How can a small protein grip a surface where greasy side chains lie among long, charged ones? The target, the ribosomal protein S18 acetylase RimI from Bacillaceae, poses this problem with a helix that mixes leucine and phenylalanine with lysine and arginine, flanked by strands offering backbone hydrogen bonds.

Target: MKKEVNEVQEINTSVLPFSIRELLAYAISVNKIDAEYELYKQLENRKLYGYKQNEKFIGCIGIELTEQQGCEIKQIAVSPFERGAGIGKRMINFIMLKHSLSLISAETDQDAVSFYKRIGFCVTSIGEKYPGVERFWCECLITEKVK

Starting minibinder, 86 residues: MIIMYELSIASLEEYLSDGNLDRALSLFSENGIDAENIRRLKPVKDDDDDDIYAFYFRHVDDDGNSSVYELIFDAKTGEFELNKLN

Backbone model:
């Protein structure tokens, strides 16, 4: 394994860092990025995190905290050159521990549903929002055991 | 479903061979991590590489400060990477 310095940084600066904007563009329409980032800056239950490796952001995850130690993933993105190295899974592990979560949820599409299945989410189709656009609800319960 | 554990030797021994547990514990000590203060440890295995193991955990210091750590072990090289995430 190559030596790598990893850290996670909450993104709440007045100006959205360009590298985070590029990552968000994989998850939401470019023309909606600024409005979405304003929600992360304004709402206490909305958190945006950047996963940094060797001083470069290579992934981001945006969440909405809900009651009963739950959260919904609103955006998750990994740089194309870093995909397949488990960065998405690492970001989910981070938020789970950071916020002591008992439940993580996400709404996603056919392209991303396999990612959620691989990391242990239960997936349910919620039908087609538009013709040919099937959406899925993904949930993951977090259980603690003493070992 | 995701299962998390309180840290114990058995939790780490399941994933770390022989002397690698001792090396991990030494690394914790060198970085001010008291293994008895680790909380909510989650072992993670890389689906694409059977030789890479990751452990995510919270550590609460004597002052009550909490941090999330990532410990990565490469079984092929015997190398550890310990990252204080946030």
């Amino acid at each position: 394994m190559k030596k790598e310095v990893n850290e996670v940084q909450e993104i709440n600066t007045s100006v959205l860092p360009f590298s985070i904007r590029e990552l968000l563009a994989y998850a939401i329409s470019v023309n909606k990025i600024d409005a979405e980032y304003e929600l992360y800056k304004q709402l206490e239950n909305r958190k945006l995190y950047g996963y940094k490796q060797n001083e470069k952001f290579i992934g981001c995850i945006g969440i909405e905290l809900t009651e009963q130690q739950g959260c919904e993933i609103k955006q998750i993105a990994v740089s194309p050159f870093e995909r397949g190295a488990g960065i998405g899974k690492r970001m989910i592990n981070f938020i789970m521990l950071k916020h002591s979560l008992s439940l993580i949820s996400a709404e996603t599409d056919q392209d991303a549903v396999s990612f959620y299945k691989r990391i242990g989410f239960c997936v349910t189709s919620i039908g087609e929002k538009y013709p040919g656009v099937e959406r899925f609800w993904c949930e993951c319960l977090i259980t603690e055991k003493v070992k | 479903m995701i299962i998390m554990y309180e840290l114990s030797i058995a939790s780490l021994e399941e994933y770390l061979s022989d002397g690698n547990l001792d090396r991990a514990l030494s690394l914790f000590s060198e970085n001010g991590i008291d293994a008895e203060n680790i909380r909510r440890l989650k072992p993670v295995k890389d689906d694409d590489d059977d030789d890479i193991y990751a452990f995510y955990f919270r550590h609460v210091d004597d002052d009550g400060n909490s941090s999330v750590y990532e410990l990565i072990f490469d079984a092929k090289t015997g190398e550890f990477e310990l990252n204080k995430l946030n």

All structures and effects on binding here are a model's predictions, presumably reasonable but unmeasured. Residues belong to the binder unless marked as the target's.

## Round 1

Problem: What does I2M+N83L do to the starting design?

Solution: It ranks worse, with no reliable pose. Ile2 pairs with the backbone of target Leu141 and Thr143, while Asn83 hydrogen-bonds to the backbone of target Asn6. Leucine's side chain cannot make that bond, though either substitution could be responsible.

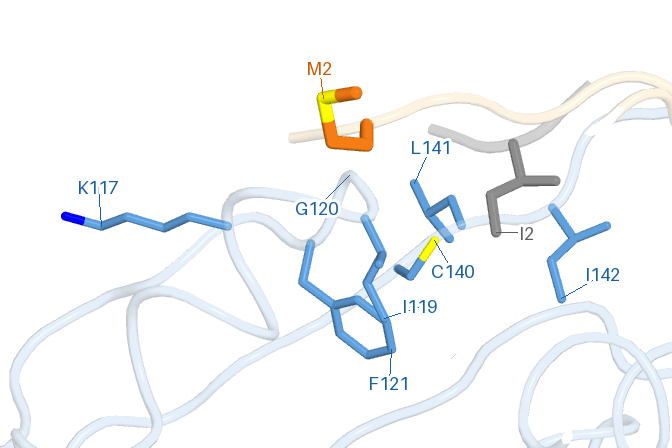
I2M is overlaid on the earlier pose near target Cys140 and Leu141, with the old side chain gray, the new orange and target residues blue. In every panel, a dashed line is a polar contact in that particular model; the text follows the consensus of the predictions, so the two can differ.

## Round 2

Problem: How does R40A+D63E fare?

Solution: Computed binding rises sharply, and this becomes the working design. Alanine gives up Arg40's salt bridge to target Glu144 and hydrogen bonds to target Ser100 and Leu101; loop position 63 makes no lasting contact either way. Meanwhile, Ile3 gains a backbone bond to target Thr143. Removing the bulky arginine may let the first strand settle differently, but neither substitution is tested alone.

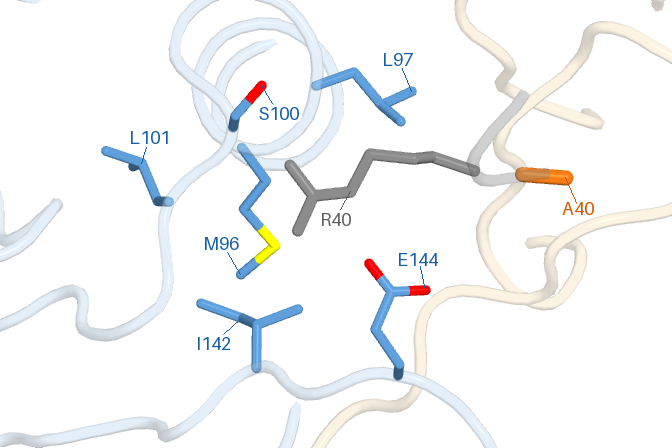
R40A is shown with target Ser100, Leu101 and Glu144.

## Round 3

Problem: What follows from Y56F+N86Q?

Solution: The pair ranks better and is kept. Phe56 rests against target Arg90 and Asn93 as tyrosine does, suggesting the hydroxyl is dispensable. The longer Gln86 retains target Phe94 and Lys98 but loses a bond to target Val8. New packing elsewhere, including Tyr5 against target Met96, may contribute.

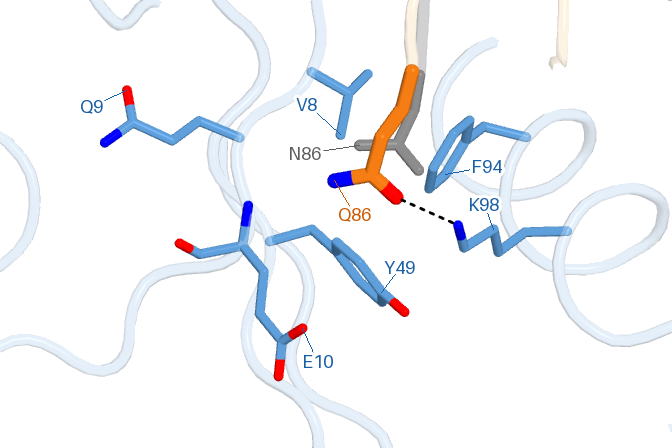
N86Q appears beside target Val8, Phe94 and Lys98.

## Round 4

Problem: Does M4N+K42L help or hurt?

Solution: It is predicted to destabilize the complex greatly. Asn4 trades methionine's packing against target Thr143 for a hydrogen bond, and loop residue Leu42 reaches target Asn93. Their neighbours Tyr5 and Leu41 lose contacts with target Leu101 and Met96, respectively, which may outweigh those gains.

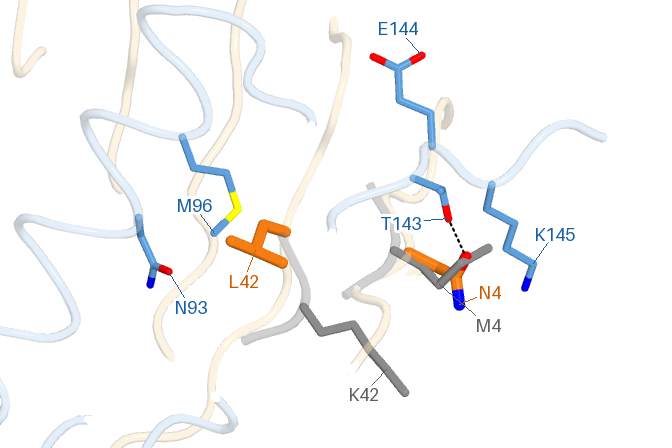
M4N+K42L is shown with target Asn93, Thr143 and Lys145.

## Round 5

Problem: Where does V44H+D47Q+F56L+F80A rank?

Solution: It ranks better, and all four substitutions enter the working design. On the third strand, Leu56 adds target Phe94 to its contacts, perhaps fitting the helix better than a flat ring. Loop residues His44 and Gln47 add target Arg90 and Ala85, respectively, while position 80 stays peripheral. The credit cannot be divided.

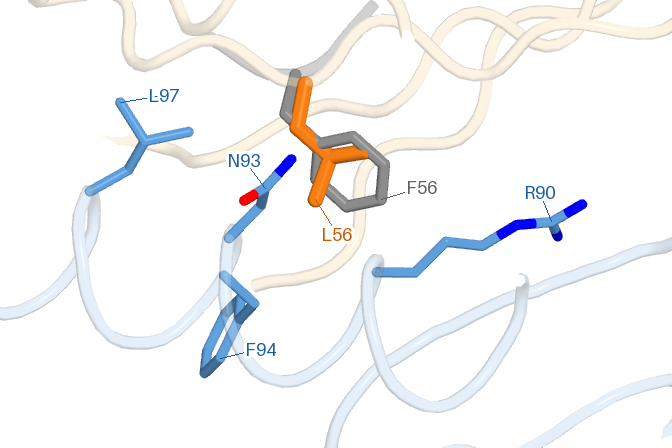
F56L is drawn with target Arg90, Asn93 and Phe94.

## Round 6

Problem: What happens with L41M+E70N+K84F+L85A?

Solution: The variant ranks far worse and cannot be placed confidently. Alanine removes most of Leu85's bulk beside target Val8 and Phe94, and asparagine cannot keep Glu70's salt bridge to target Arg90. Both are plausible costs, but helix-facing Leu41 and peripheral Lys84 change too.

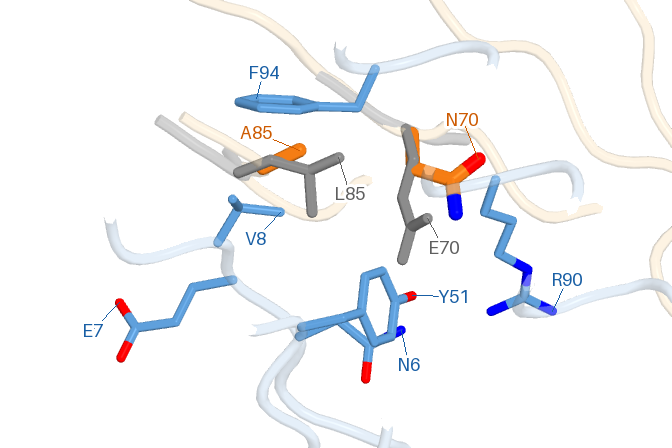
L85A+E70N is overlaid on the earlier pose near target Val8, Tyr51, Arg90 and Phe94.

## Round 7

Problem: What is the effect of K42L+N83L?

Solution: Computed binding falls steeply. Leu42 gains packing against target Asn93, Met96 and Leu97, but Tyr5 lets go of target Met96, and Leu83 loses the hydrogen bond to target Asn6. The added greasy surface apparently fails to repay what is disturbed.

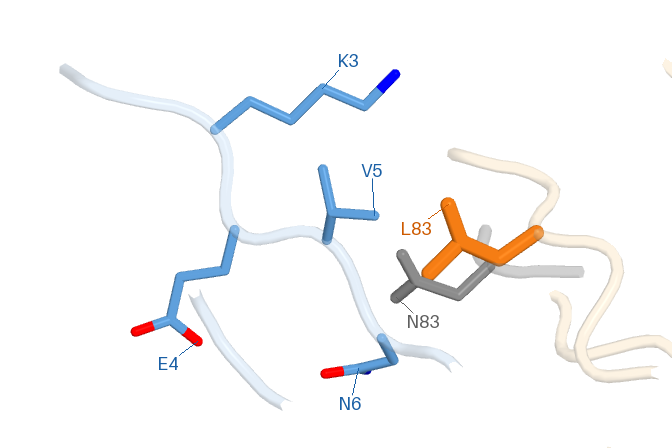
N83L is shown near target Glu4, Val5 and Asn6.

## Round 8

Problem: How does R39T+V68I compare with the working design?

Solution: It ranks far worse. Short, neutral Thr39 loses arginine's salt bridge from the second strand to target Glu144. Ile68 keeps valine's partners, target Phe94, Leu97 and Lys98. The missing charge pair is the more visible explanation, although crowding by isoleucine remains possible.

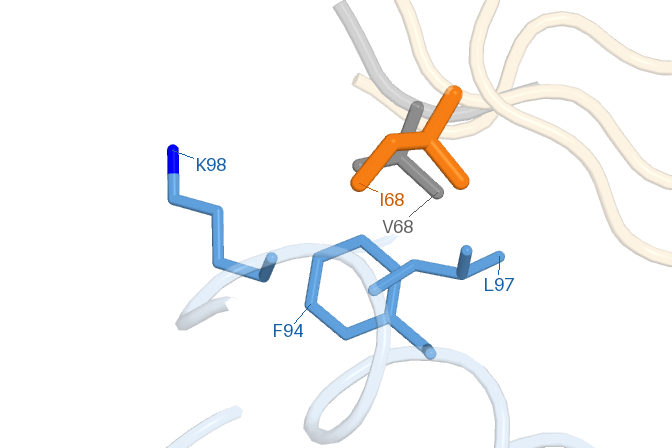
V68I appears with target Phe94, Leu97 and Lys98.

## Round 9

Problem: What comes of M1F+E70Q+E79D+N83V?

Solution: Predicted binding drops greatly, and no dependable pose emerges. Gln70 lacks the charge that pairs with target Arg90, and Val83 lacks the amide that bonds to target Asn6. Shortening Glu79 beside target Met1, or adding a ring beside target Gly120, could also matter.

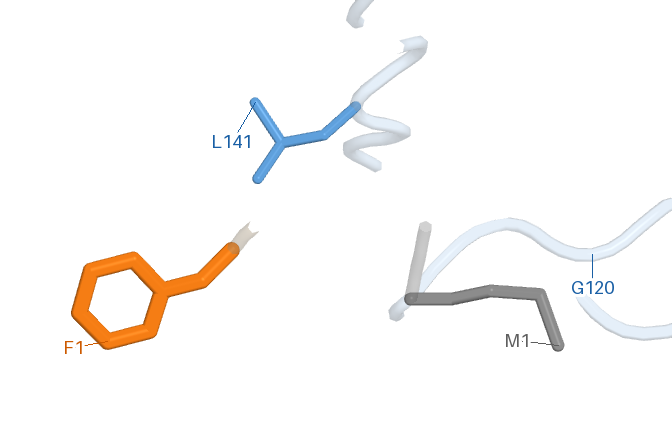
M1F is overlaid on the earlier pose beside target Gly120 and Leu141.

## Round 10

Problem: How does the complex respond to E81Y+Q86Y?

Solution: Strong destabilization is predicted. On the last strand, Tyr86 gains target Val8, Glu10 and Tyr49 as partners but loses the hydrogen bond to target Lys98. Tyr81 loses one to the backbone of target Glu4. These polar links may be worth more than broader aromatic contact.

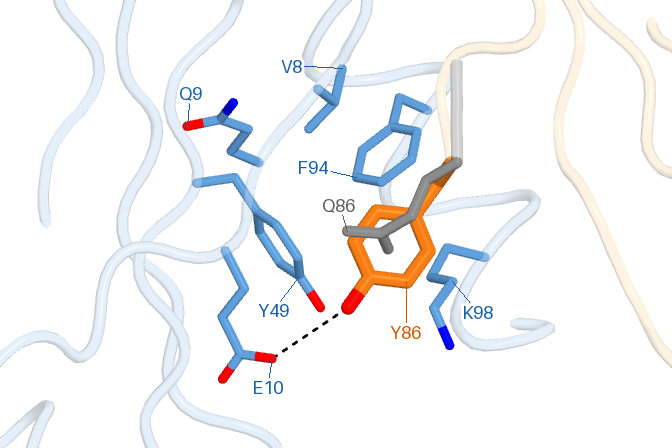
Q86Y is drawn among target Glu10, Tyr49, Phe94 and Lys98.

## Round 11

Problem: Which way does M4Q+F73I move the ranking?

Solution: The design ranks worse. Polar Gln4 still touches target Lys145 but loses target Thr143, and neighbouring Tyr5 loses target Leu101. Position 73 hardly meets the target to begin with, so a disturbed first strand is plausible, as is altered packing within the binder.

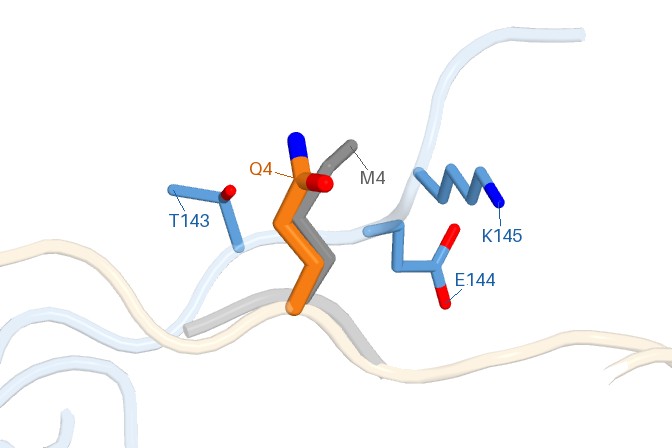
M4Q is shown with target Thr143, Glu144 and Lys145.

## Round 12

Problem: What does Q47D+L56Y do?

Solution: Computed binding goes down when these starting residues return. Asp47 loses target Gly84 and Ala85, and Tyr56 loses target Phe94. His44 and Ala54 also part from target Arg90, suggesting a looser fit along the helix.

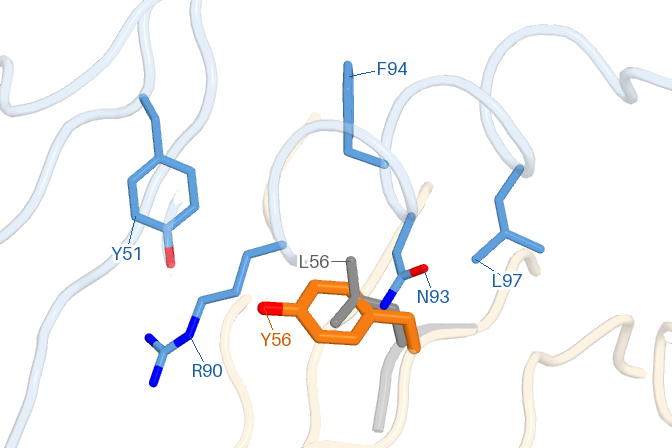
L56Y appears near target Arg90, Asn93 and Phe94.

## Round 13

Problem: How does L7R+H44V+Q47D+A80F fare?

Solution: The ranking is essentially unchanged, so the working design stays. Arg7 loses leucine's contact with target Lys147, while Val44 still meets the helix and Asp47 and Asp48 form backbone bonds to target Gly84. Phe80 remains peripheral. Of the Round 5 substitutions only Leu56 survives here, which hints at its value, though the new loop contacts may offset losses.

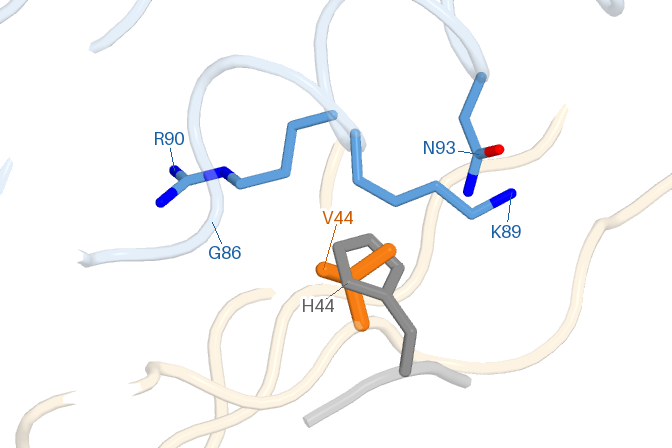
H44V is shown with target Gly86, Lys89 and Arg90.

## Round 14

Problem: What follows from I2Y+D46T+V68D+E81Y?

Solution: It ranks far worse, and its pose is uncertain. Asp68 puts a charge where valine covers target Phe94 and Leu97, probably at a cost in shedding water. Blame is not isolated: Ile2 and Glu81 also contact the target, and loop residue Asp46 grazes it.

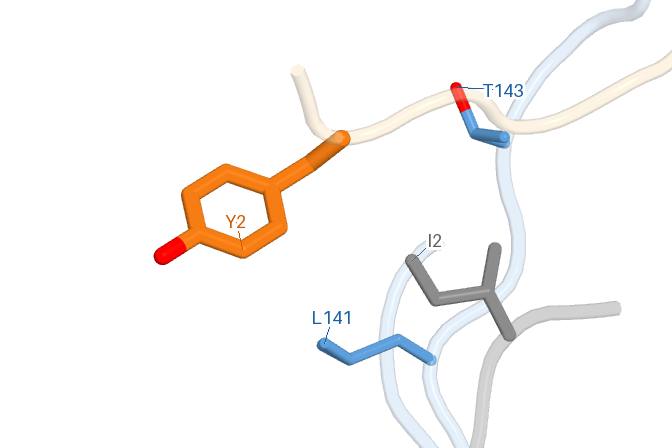
I2Y is overlaid on the earlier pose near target Leu141 and Thr143.

## Round 15

Problem: What is the effect of I3L+L7I?

Solution: Computed binding holds about level, and the pair is not kept. Leu3 preserves the backbone pairing with target Leu141 and Thr143 and adds target Met96, while Ile7 still lies against target Lys147. Both positions seem to tolerate similarly sized aliphatic side chains.

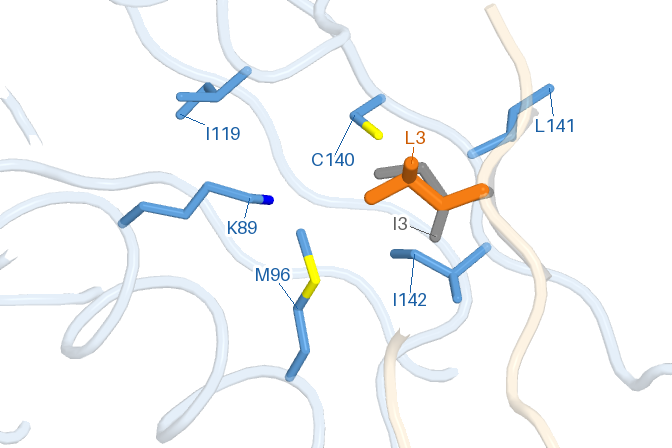
I3L is drawn with target Met96, Cys140 and Ile142.

## Round 16

Problem: Where does Q47E+F57I rank?

Solution: It ranks far worse. Charged Glu47 loses the loop's contact with target Gly84 and Ala85, and His44 and Ala54 lose target Arg90. Charge alone is a doubtful explanation, since Round 13 tolerates aspartate here. Position 57 only grazes target Leu97 either way, so its contacts explain little.

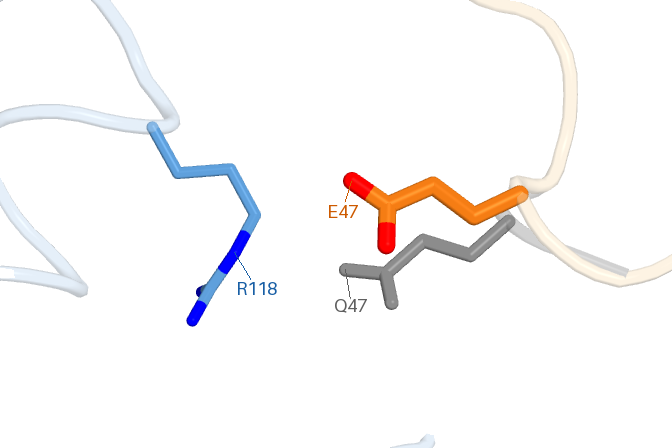
Q47E is shown with target Arg118, with the old binder overlaid on the new pose.

## What the target wants

The best design overall comes from Round 5. It carries R40A+V44H+D47Q+Y56L+D63E+F80A+N86Q and ranks far better than the start.

Final sequence: MIIMYELSIASLEEYLSDGNLDRALSLFSENGIDAENIRALKPHKDQDDDDIYAFLFRHVDDEGNSSVYELIFDAKTGEAELNKLQ

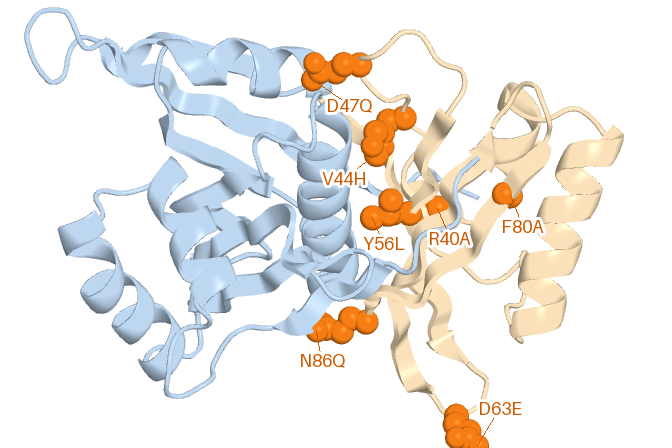
The final complex shows the target in pale blue, the binder in pale orange and side chains changed from the start as orange spheres.

The predictions favor backbone pairing at both edges of the binder's sheet: Ile3 and Tyr5 with target Leu141, Thr143 and Lys145, and Leu85 with target Val8. Between those edges, they favor aliphatic side chains at 41, 56, 68 and 85 over the helix around target Phe94 and Leu97, with a small residue at 40.

Around that patch, the favored design pairs Arg39 with target Glu144 and Glu70 with target Arg90, while Glu81, Asn83 and Gln86 supply hydrogen bonds. Variants that trade these polar links for greasy or aromatic contact rank poorly, as do those with an amide at 4, leucine at 42 or aspartate at 68. Because every round changes several residues, each single-position preference remains an inference.